Q: The target is a cytoplasmic thioredoxin from Saccharomycetales yeasts, and the binder is an 84-residue minibinder.

Target sequence: MAVTQIFSLPDFNEAITQKGVVVLDFYSPICAPCEVVSPLYEKLSQKYPDAKFYKINGYEEPGSSMQASINVVWWPTFVILVDGQEQWRAKIPNPPQQFPTQELDDNLSKIFS

Starting binder: GVPVQVAVKGRRIFVQVDAPDGAAPAKADADDLDGNTLTIDVDAVNEDTNERIPTRITLTFDGDDADVTIRNDNRTYSARVRVQ

Predicted complex (target, then binder):
Amino acid sequence: MAVTQIFSLPDFNEAITQKGVVVLDFYSPICAPCEVVSPLYEKLSQKYPDAKFYKINGYEEPGSSMQASINVVWWPTFVILVDGQEQWRAKIPNPPQQFPTQELDDNLSKIFS
Amino acid sequence: GVPVQVAVKGRRIFVQVDAPDGAAPAKADADDLDGNTLTIDVDAVNEDTNERIPTRITLTFDGDDADVTIRNDNRTYSARVRVQ
Repeated sequence: MAVTQIFSLPDFNEAITQKGVVVLDFYSPICAPCEVVSPLYEKLSQKYPDAKFYKINGYEEPGSSMQASINVVWWPTFVILVDGQEQWRAKIPNPPQQFPTQELDDNLSKIFS
Repeated sequence: GVPVQVAVKGRRIFVQVDAPDGAAPAKADADDLDGNTLTIDVDAVNEDTNERIPTRITLTFDGDDADVTIRNDNRTYSARVRVQ
């Protein structure tokens, strides 16, 4: 499985401070745009095997505290970090665009180019 | 209009708002309803400044729709949305 779900604050802190490229998907289980992006996010994790892809359920604790700690305020939100430094984030609107992970893909492509 | 999403699944209620001076997700439970009306107090975040802004979100359910009011010390925003 290429996408790892984070369930604890220690695992979150470890994930966001590690070296390399980290991608986060903050989601909610009662979020229609989140359901649309989930399979697309999974496909991107396969396309970029040198990045570590995580997902966080921000609707429940401790995920709510994780997303608050980096001021994520919308579901779904994608975040890219490189060597512990945030490079990019985006909110996905409701309804989502036709290719709602395209900007994420473009940013990852630029990083690995 | 102000981007707003309202969803209900079982007894869980969720709203998220993206007002010009702050954005927030918020959650509530059907037990929090007073008639058709629900009020949630959250700290919205200005994404440009990271400032936290105390915000009151009021939902009034009307069939398949909800009226949403978003109020802070400075401004009030309104939207009407289809409940998902």

What is the site like?

A: It consists mostly of target loops, including S28 to C31, Y59 and E60, N71 to W75, and N94, with K91 on a strand and a few helical residues such as P33. The binder faces it mainly with its strands. All structures and outcomes here are computed, not measured. Each trial swaps binder residues in the reference, the best design so far.

Q: Trial 1 makes E47→A and Q84→G. How does it fare?

A: It ranks lower than the start. E47 lies against the target's V73 and forms a salt bridge with its K91, while Q84 hydrogen-bonds to its N94. Neither small replacement keeps a steady contact, and either loss could be responsible.

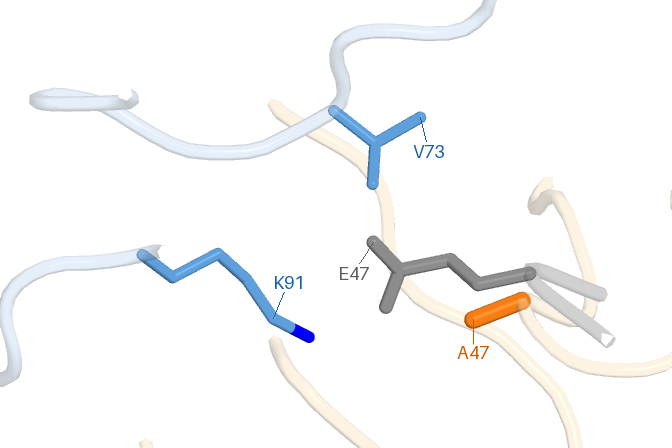
E47→A beside target V73 and K91, with the old side chain gray, the new one orange and the target blue. Only one of the repeated predictions is pictured each time, with dashes for its possible hydrogen bonds; some don't hold up in repeat predictions, and the text doesn't count them.

Q: What about R52→K in trial 2?

A: The ranking hardly moves, so the reference stays. R52, on strand 5, has no steady contact here, and lysine only grazes the target's N71. The binder's N50 loses its hydrogen bond to N71 at little apparent cost.

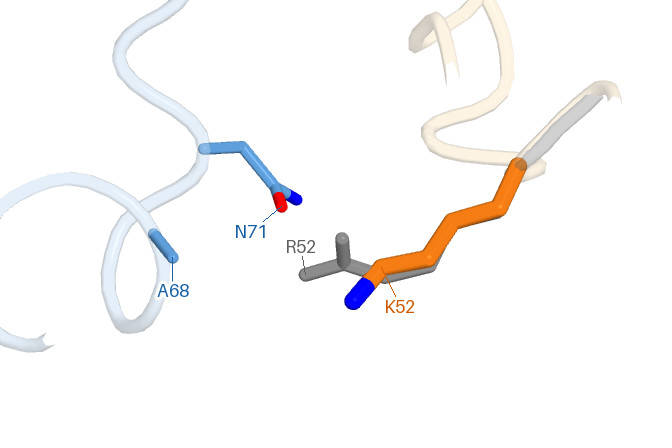
R52→K with target A68 and N71.

Q: Trial 3 combines Q16→Y, D18→E and P25→Y.

A: That ranks far worse. In the reference, these positions cover the target's V73, W74 and W75, with Q16 hydrogen-bonding to the W75 backbone and D18 pairing with K91. The variant has no reliable placement. The tyrosines may crowd this patch, though that is only an inference.

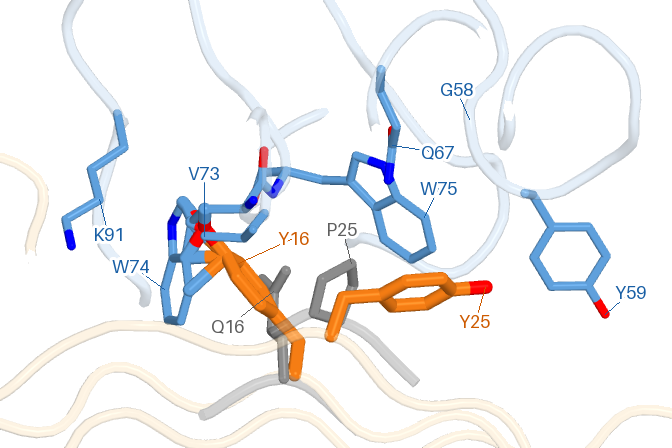
Q16→Y and P25→Y around target V73, W74 and W75.

Q: And K27→Y, V45→A and E47→Q in trial 4?

A: These are predicted to be very damaging. K27 normally rests on the target's Y59 and hydrogen-bonds to its backbone, and V45 covers target N71 and V73. Alanine offers less surface, and glutamine lacks E47's charge for K91. Without a dependable model of the complex, the causes stay unresolved.

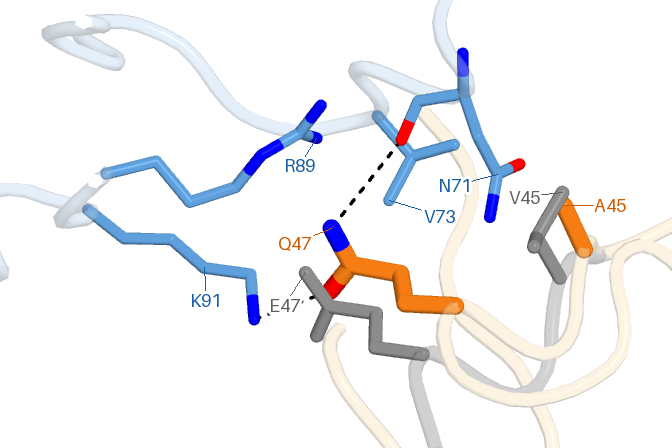
E47→Q and V45→A near target N71, V73 and K91.

Q: Trial 5 pairs Q5→Y with K27→I.

A: The pair ranks worse. On strand 1, Y5 reaches beyond the target's N94 to C31 and P33, and hydrogen-bonds to the backbone of I30 and A32. I27 touches target Y59 and W75 but cannot make lysine's hydrogen bond. The binder also loses R12's salt bridge to E60 and Q84's bond to N94, so the losses may outweigh the gains.

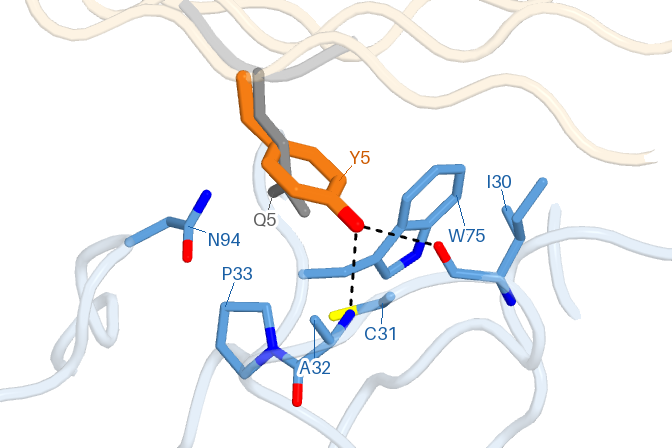
Q5→Y among target I30, C31, A32, P33 and N94.

Q: What does V17→H do in trial 6?

A: It ranks higher and becomes the reference. Either residue at this strand 2 position only brushes the target's W74. The binder's R12 gains contact with target I30, but the contacts give no direct reason for histidine's advantage.

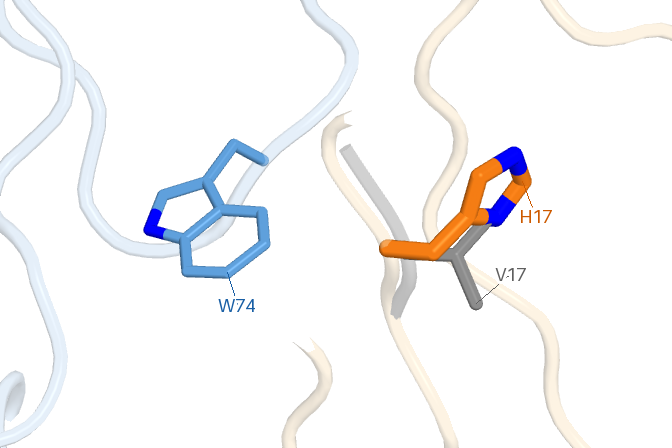
V17→H next to target W74.

Q: Trial 7 brings D18→E, P25→L and N50→D.

A: The set is predicted to be tolerated, without displacing the reference. L25, on strand 3, adds the target's W74 to its neighbors. Unlike proline it has a backbone NH, and a backbone hydrogen bond to target V73 appears. The binder's K27 also bonds to S64. However, E18 leaves W74 while keeping the K91 salt bridge, and D50 loses the bond to N71. These effects may cancel.

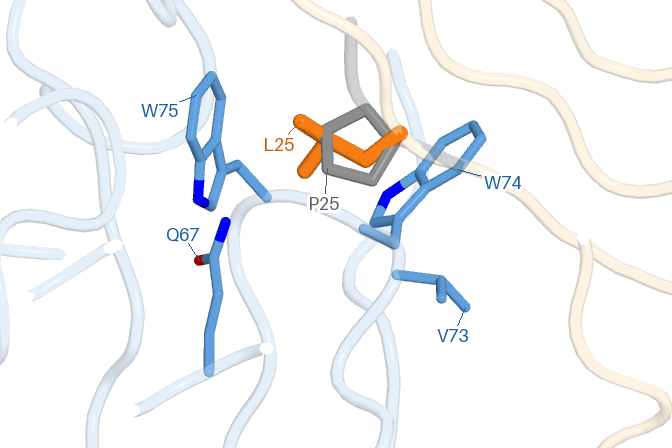
P25→L against target V73, W74 and W75.

Q: How do F14→T and A23→T fare in trial 8?

A: They rank lower. F14, on strand 2, sits against the target's I30, C31 and W75. Threonine trades C31 for Y59, while position 23 still touches target V73. A small polar side chain probably fills this greasy patch less well, though T23 may share the blame.

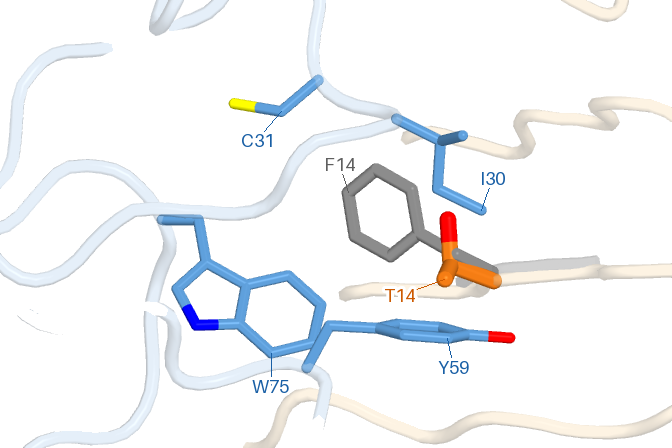
F14→T with target I30, C31, Y59 and W75.

Q: Trial 9 is A23→W alone.

A: It ranks far lower. Alanine fits against the target's V73, yet the much larger tryptophan hardly reaches it. Although K27 gains a bond to target S64, the binder's R12 loses I30, E47 loses V73 and N50 loses N71. The bulk seems to shift the whole binder.

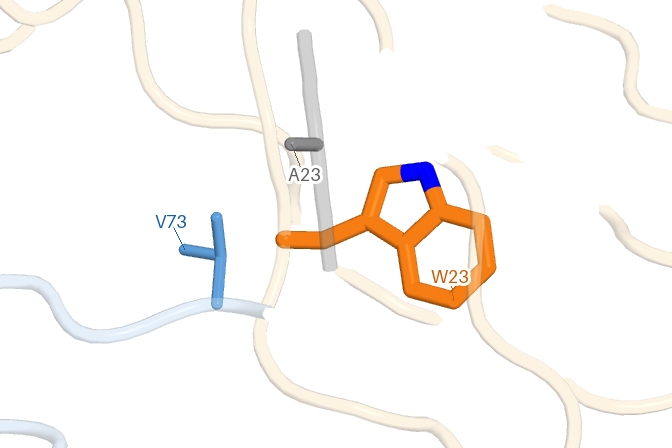
A23→W by target V73, with the old binder laid onto the new pose.

Q: And A24→D in trial 10?

A: The prediction is severe damage. A24 only skims the target's V73, and with aspartate no convincing arrangement emerges. A charge may be unwelcome near this nonpolar surface, or aspartate may disturb strand 3.

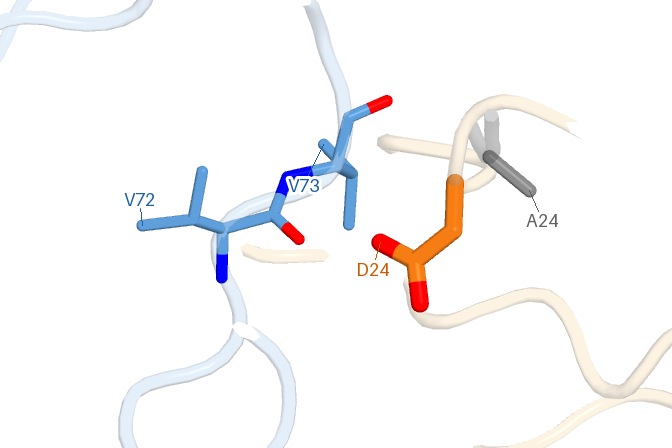
A24→D near target V72 and V73, with the variant laid onto the earlier design's pose.

Q: Trial 11 makes A7→I and K27→L.

A: This ranks much worse. A7 lightly touches the target's I30, so isoleucine may lack room, and leucine cannot supply K27's hydrogen bond to the target's Y59 backbone. The variant's position is too uncertain to confirm either idea.

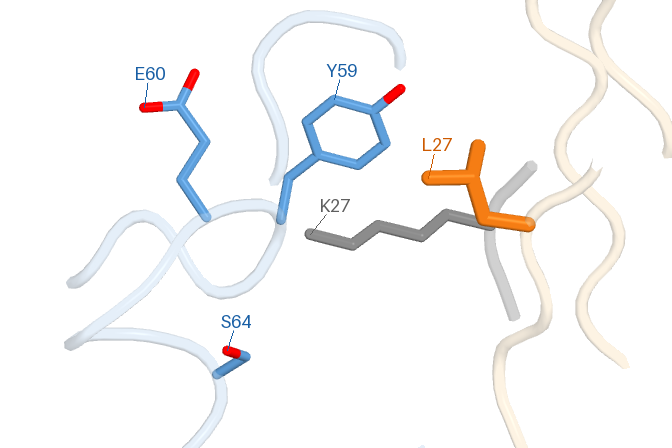
K27→L near target Y59, E60 and S64.

Q: Trial 12 reverses an earlier swap with H17→V, and adds P25→I and T39→V.

A: The combination is predicted to be advantageous, and the reference takes all three. I25 touches the target's W74 as well as proline's partners V73 and W75. The binder's D18 and E47 gain packing against K91, and K27 bonds to S64. V17 still just grazes W74, and position 39 has no steady contact before or after. Isoleucine's nonpolar fit is a plausible cause, but it is not isolated.

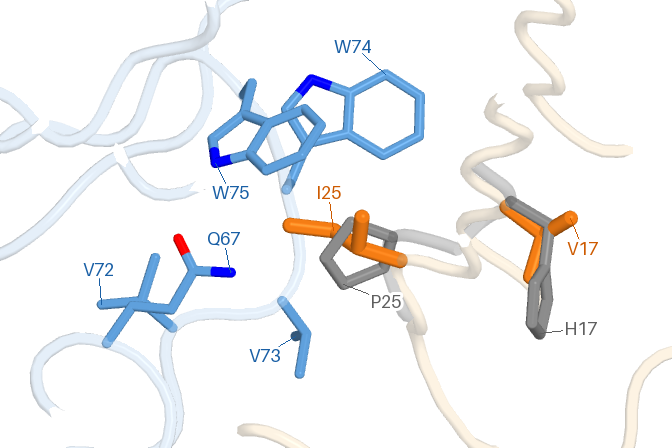
P25→I and H17→V around target V73, W74 and W75.

Q: What follows from Q5→H and A30→P in trial 13?

A: The design ranks better, and both swaps carry forward. Where glutamine simply rests on the target's N94, histidine also hydrogen-bonds to it and lays its ring against P33. The binder's A7 settles onto target I30, F14 reaches Y59, and the I13 backbone bonds to Y59. Binder position 30, in a loop, makes no steady contact, but proline could help by stiffening it, so the credit is uncertain.

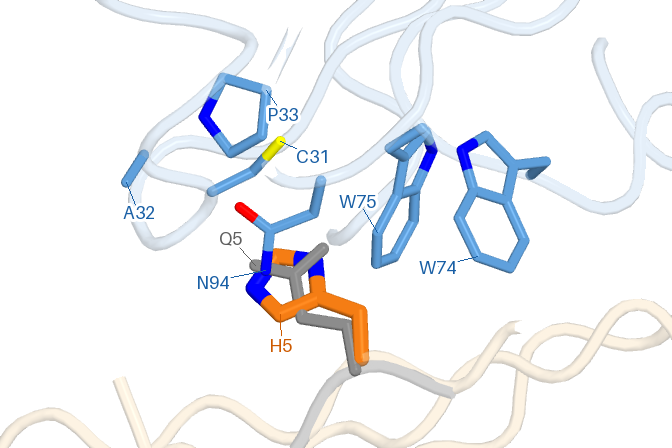
Q5→H with target P33 and N94.

Q: Trial 14 tries Q16→F, A24→L and I25→E.

A: It ranks far below the reference. Phenylalanine cannot make Q16's hydrogen bond to the target's W75 backbone, leucine adds bulk near V73, and glutamate brings charge to the nonpolar patch that I25 covers. Any could matter, and no trustworthy pose is available to decide.

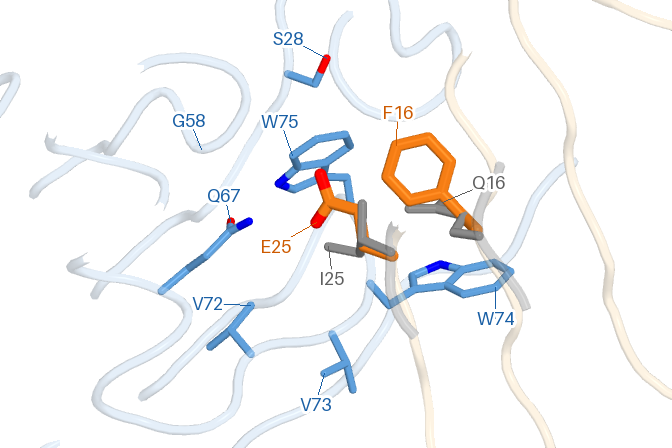
I25→E and Q16→F near target V73, W74 and W75, with the variant laid onto the earlier design's pose.

Q: What about K9→G and F14→R in trial 15?

A: They are predicted to be damaging. Glycine gives up most of K9's contact with the target's I30. R14 keeps I30, C31 and W75 and bonds to the I30 backbone, but loses Y59. The binder's R12 gains P29 and the A28 backbone bonds to Y59, while H5 leaves P33 and A23 leaves V73. The new bonds apparently fail to repay the lost packing.

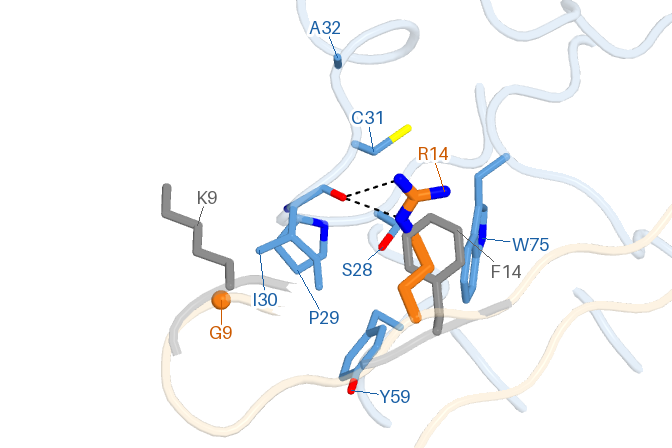
F14→R and K9→G around target I30, C31, Y59 and W75.

Q: Trial 16 combines I13→M, F14→L and R52→H.

A: The result ranks far worse. M13 preserves the backbone bond to the target's Y59, and H52 preserves the bond R52 now makes to N71. L14 holds target I30 and W75 but loses C31 and Y59. That suggests a nonpolar side chain alone cannot replace the ring, though the other swaps may contribute.

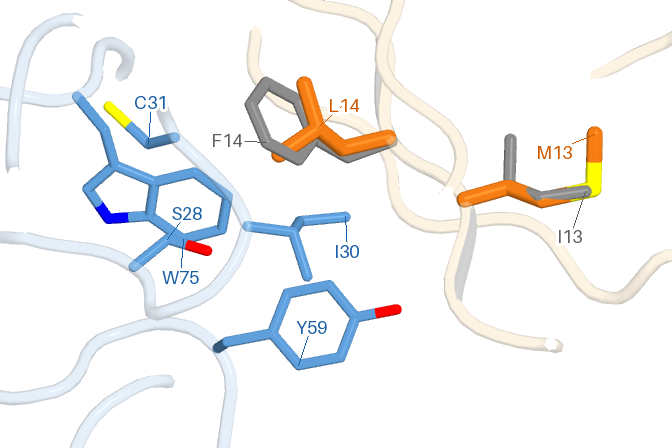
F14→L and I13→M near target I30, C31, Y59 and W75.

Q: And P3→K, K9→P and F14→I in trial 17?

A: Heavy damage is predicted. Position 3 still only brushes the target's W74. P9 touches I30 and Y59 but may distort strand 1, and I14 keeps those same target residues while losing C31 and W75. The binder's H5 also loses P33, and A7 and R12 lose I30, suggesting a broader loosening.

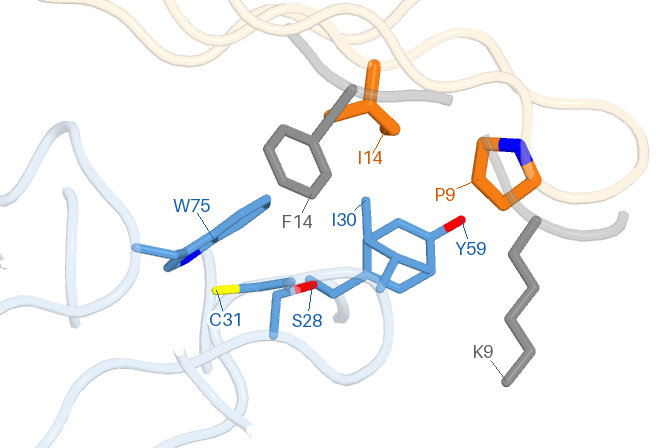
F14→I and K9→P near target I30, C31, Y59 and W75.

Q: Which design is best overall?

A: The one from trial 13. It carries Q5→H, P25→I, A30→P and T39→V, ranks far higher than the start, and has a confidently predicted interface.

Final binder: GVPVHVAVKGRRIFVQVDAPDGAAIAKADPDDLDGNTLVIDVDAVNEDTNERIPTRITLTFDGDDADVTIRNDNRTYSARVRVQ

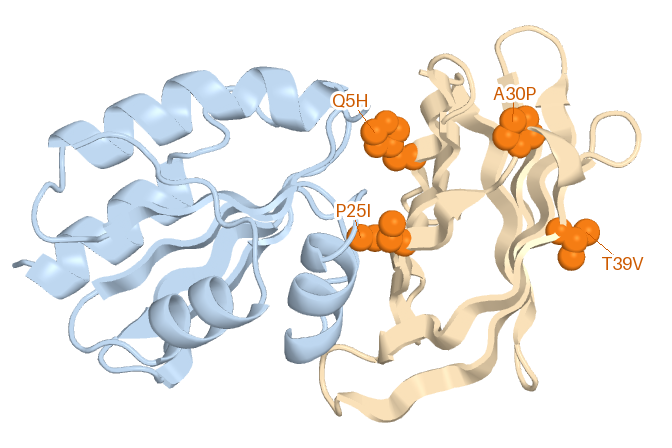
The final complex, with the target pale blue, the binder pale orange and side chains that differ from the start as orange spheres.

Q: What does this target want from a binder?

A: The predictions favor nonpolar cover for two target patches. Binder F14's aromatic ring spans I30, C31, Y59 and W75, while an aliphatic side chain at binder position 25, isoleucine in the best design, covers V73 to W75. Small A23 and V45 complete the fit around V73.

Around these, they favor polar partners: binder H5 and Q84 for target N94, Q16 for the W75 backbone, K27 for the Y59 backbone, R12 for E60, and acidic residues at 18 and 47 for K91.

They most clearly disfavor tryptophan at binder position 23 and aspartate at 24, each tried alone. Every design replacing F14, Q16, K27 or E47 also ranks lower, as do those with tyrosine or glutamate at 25, though these always include other swaps.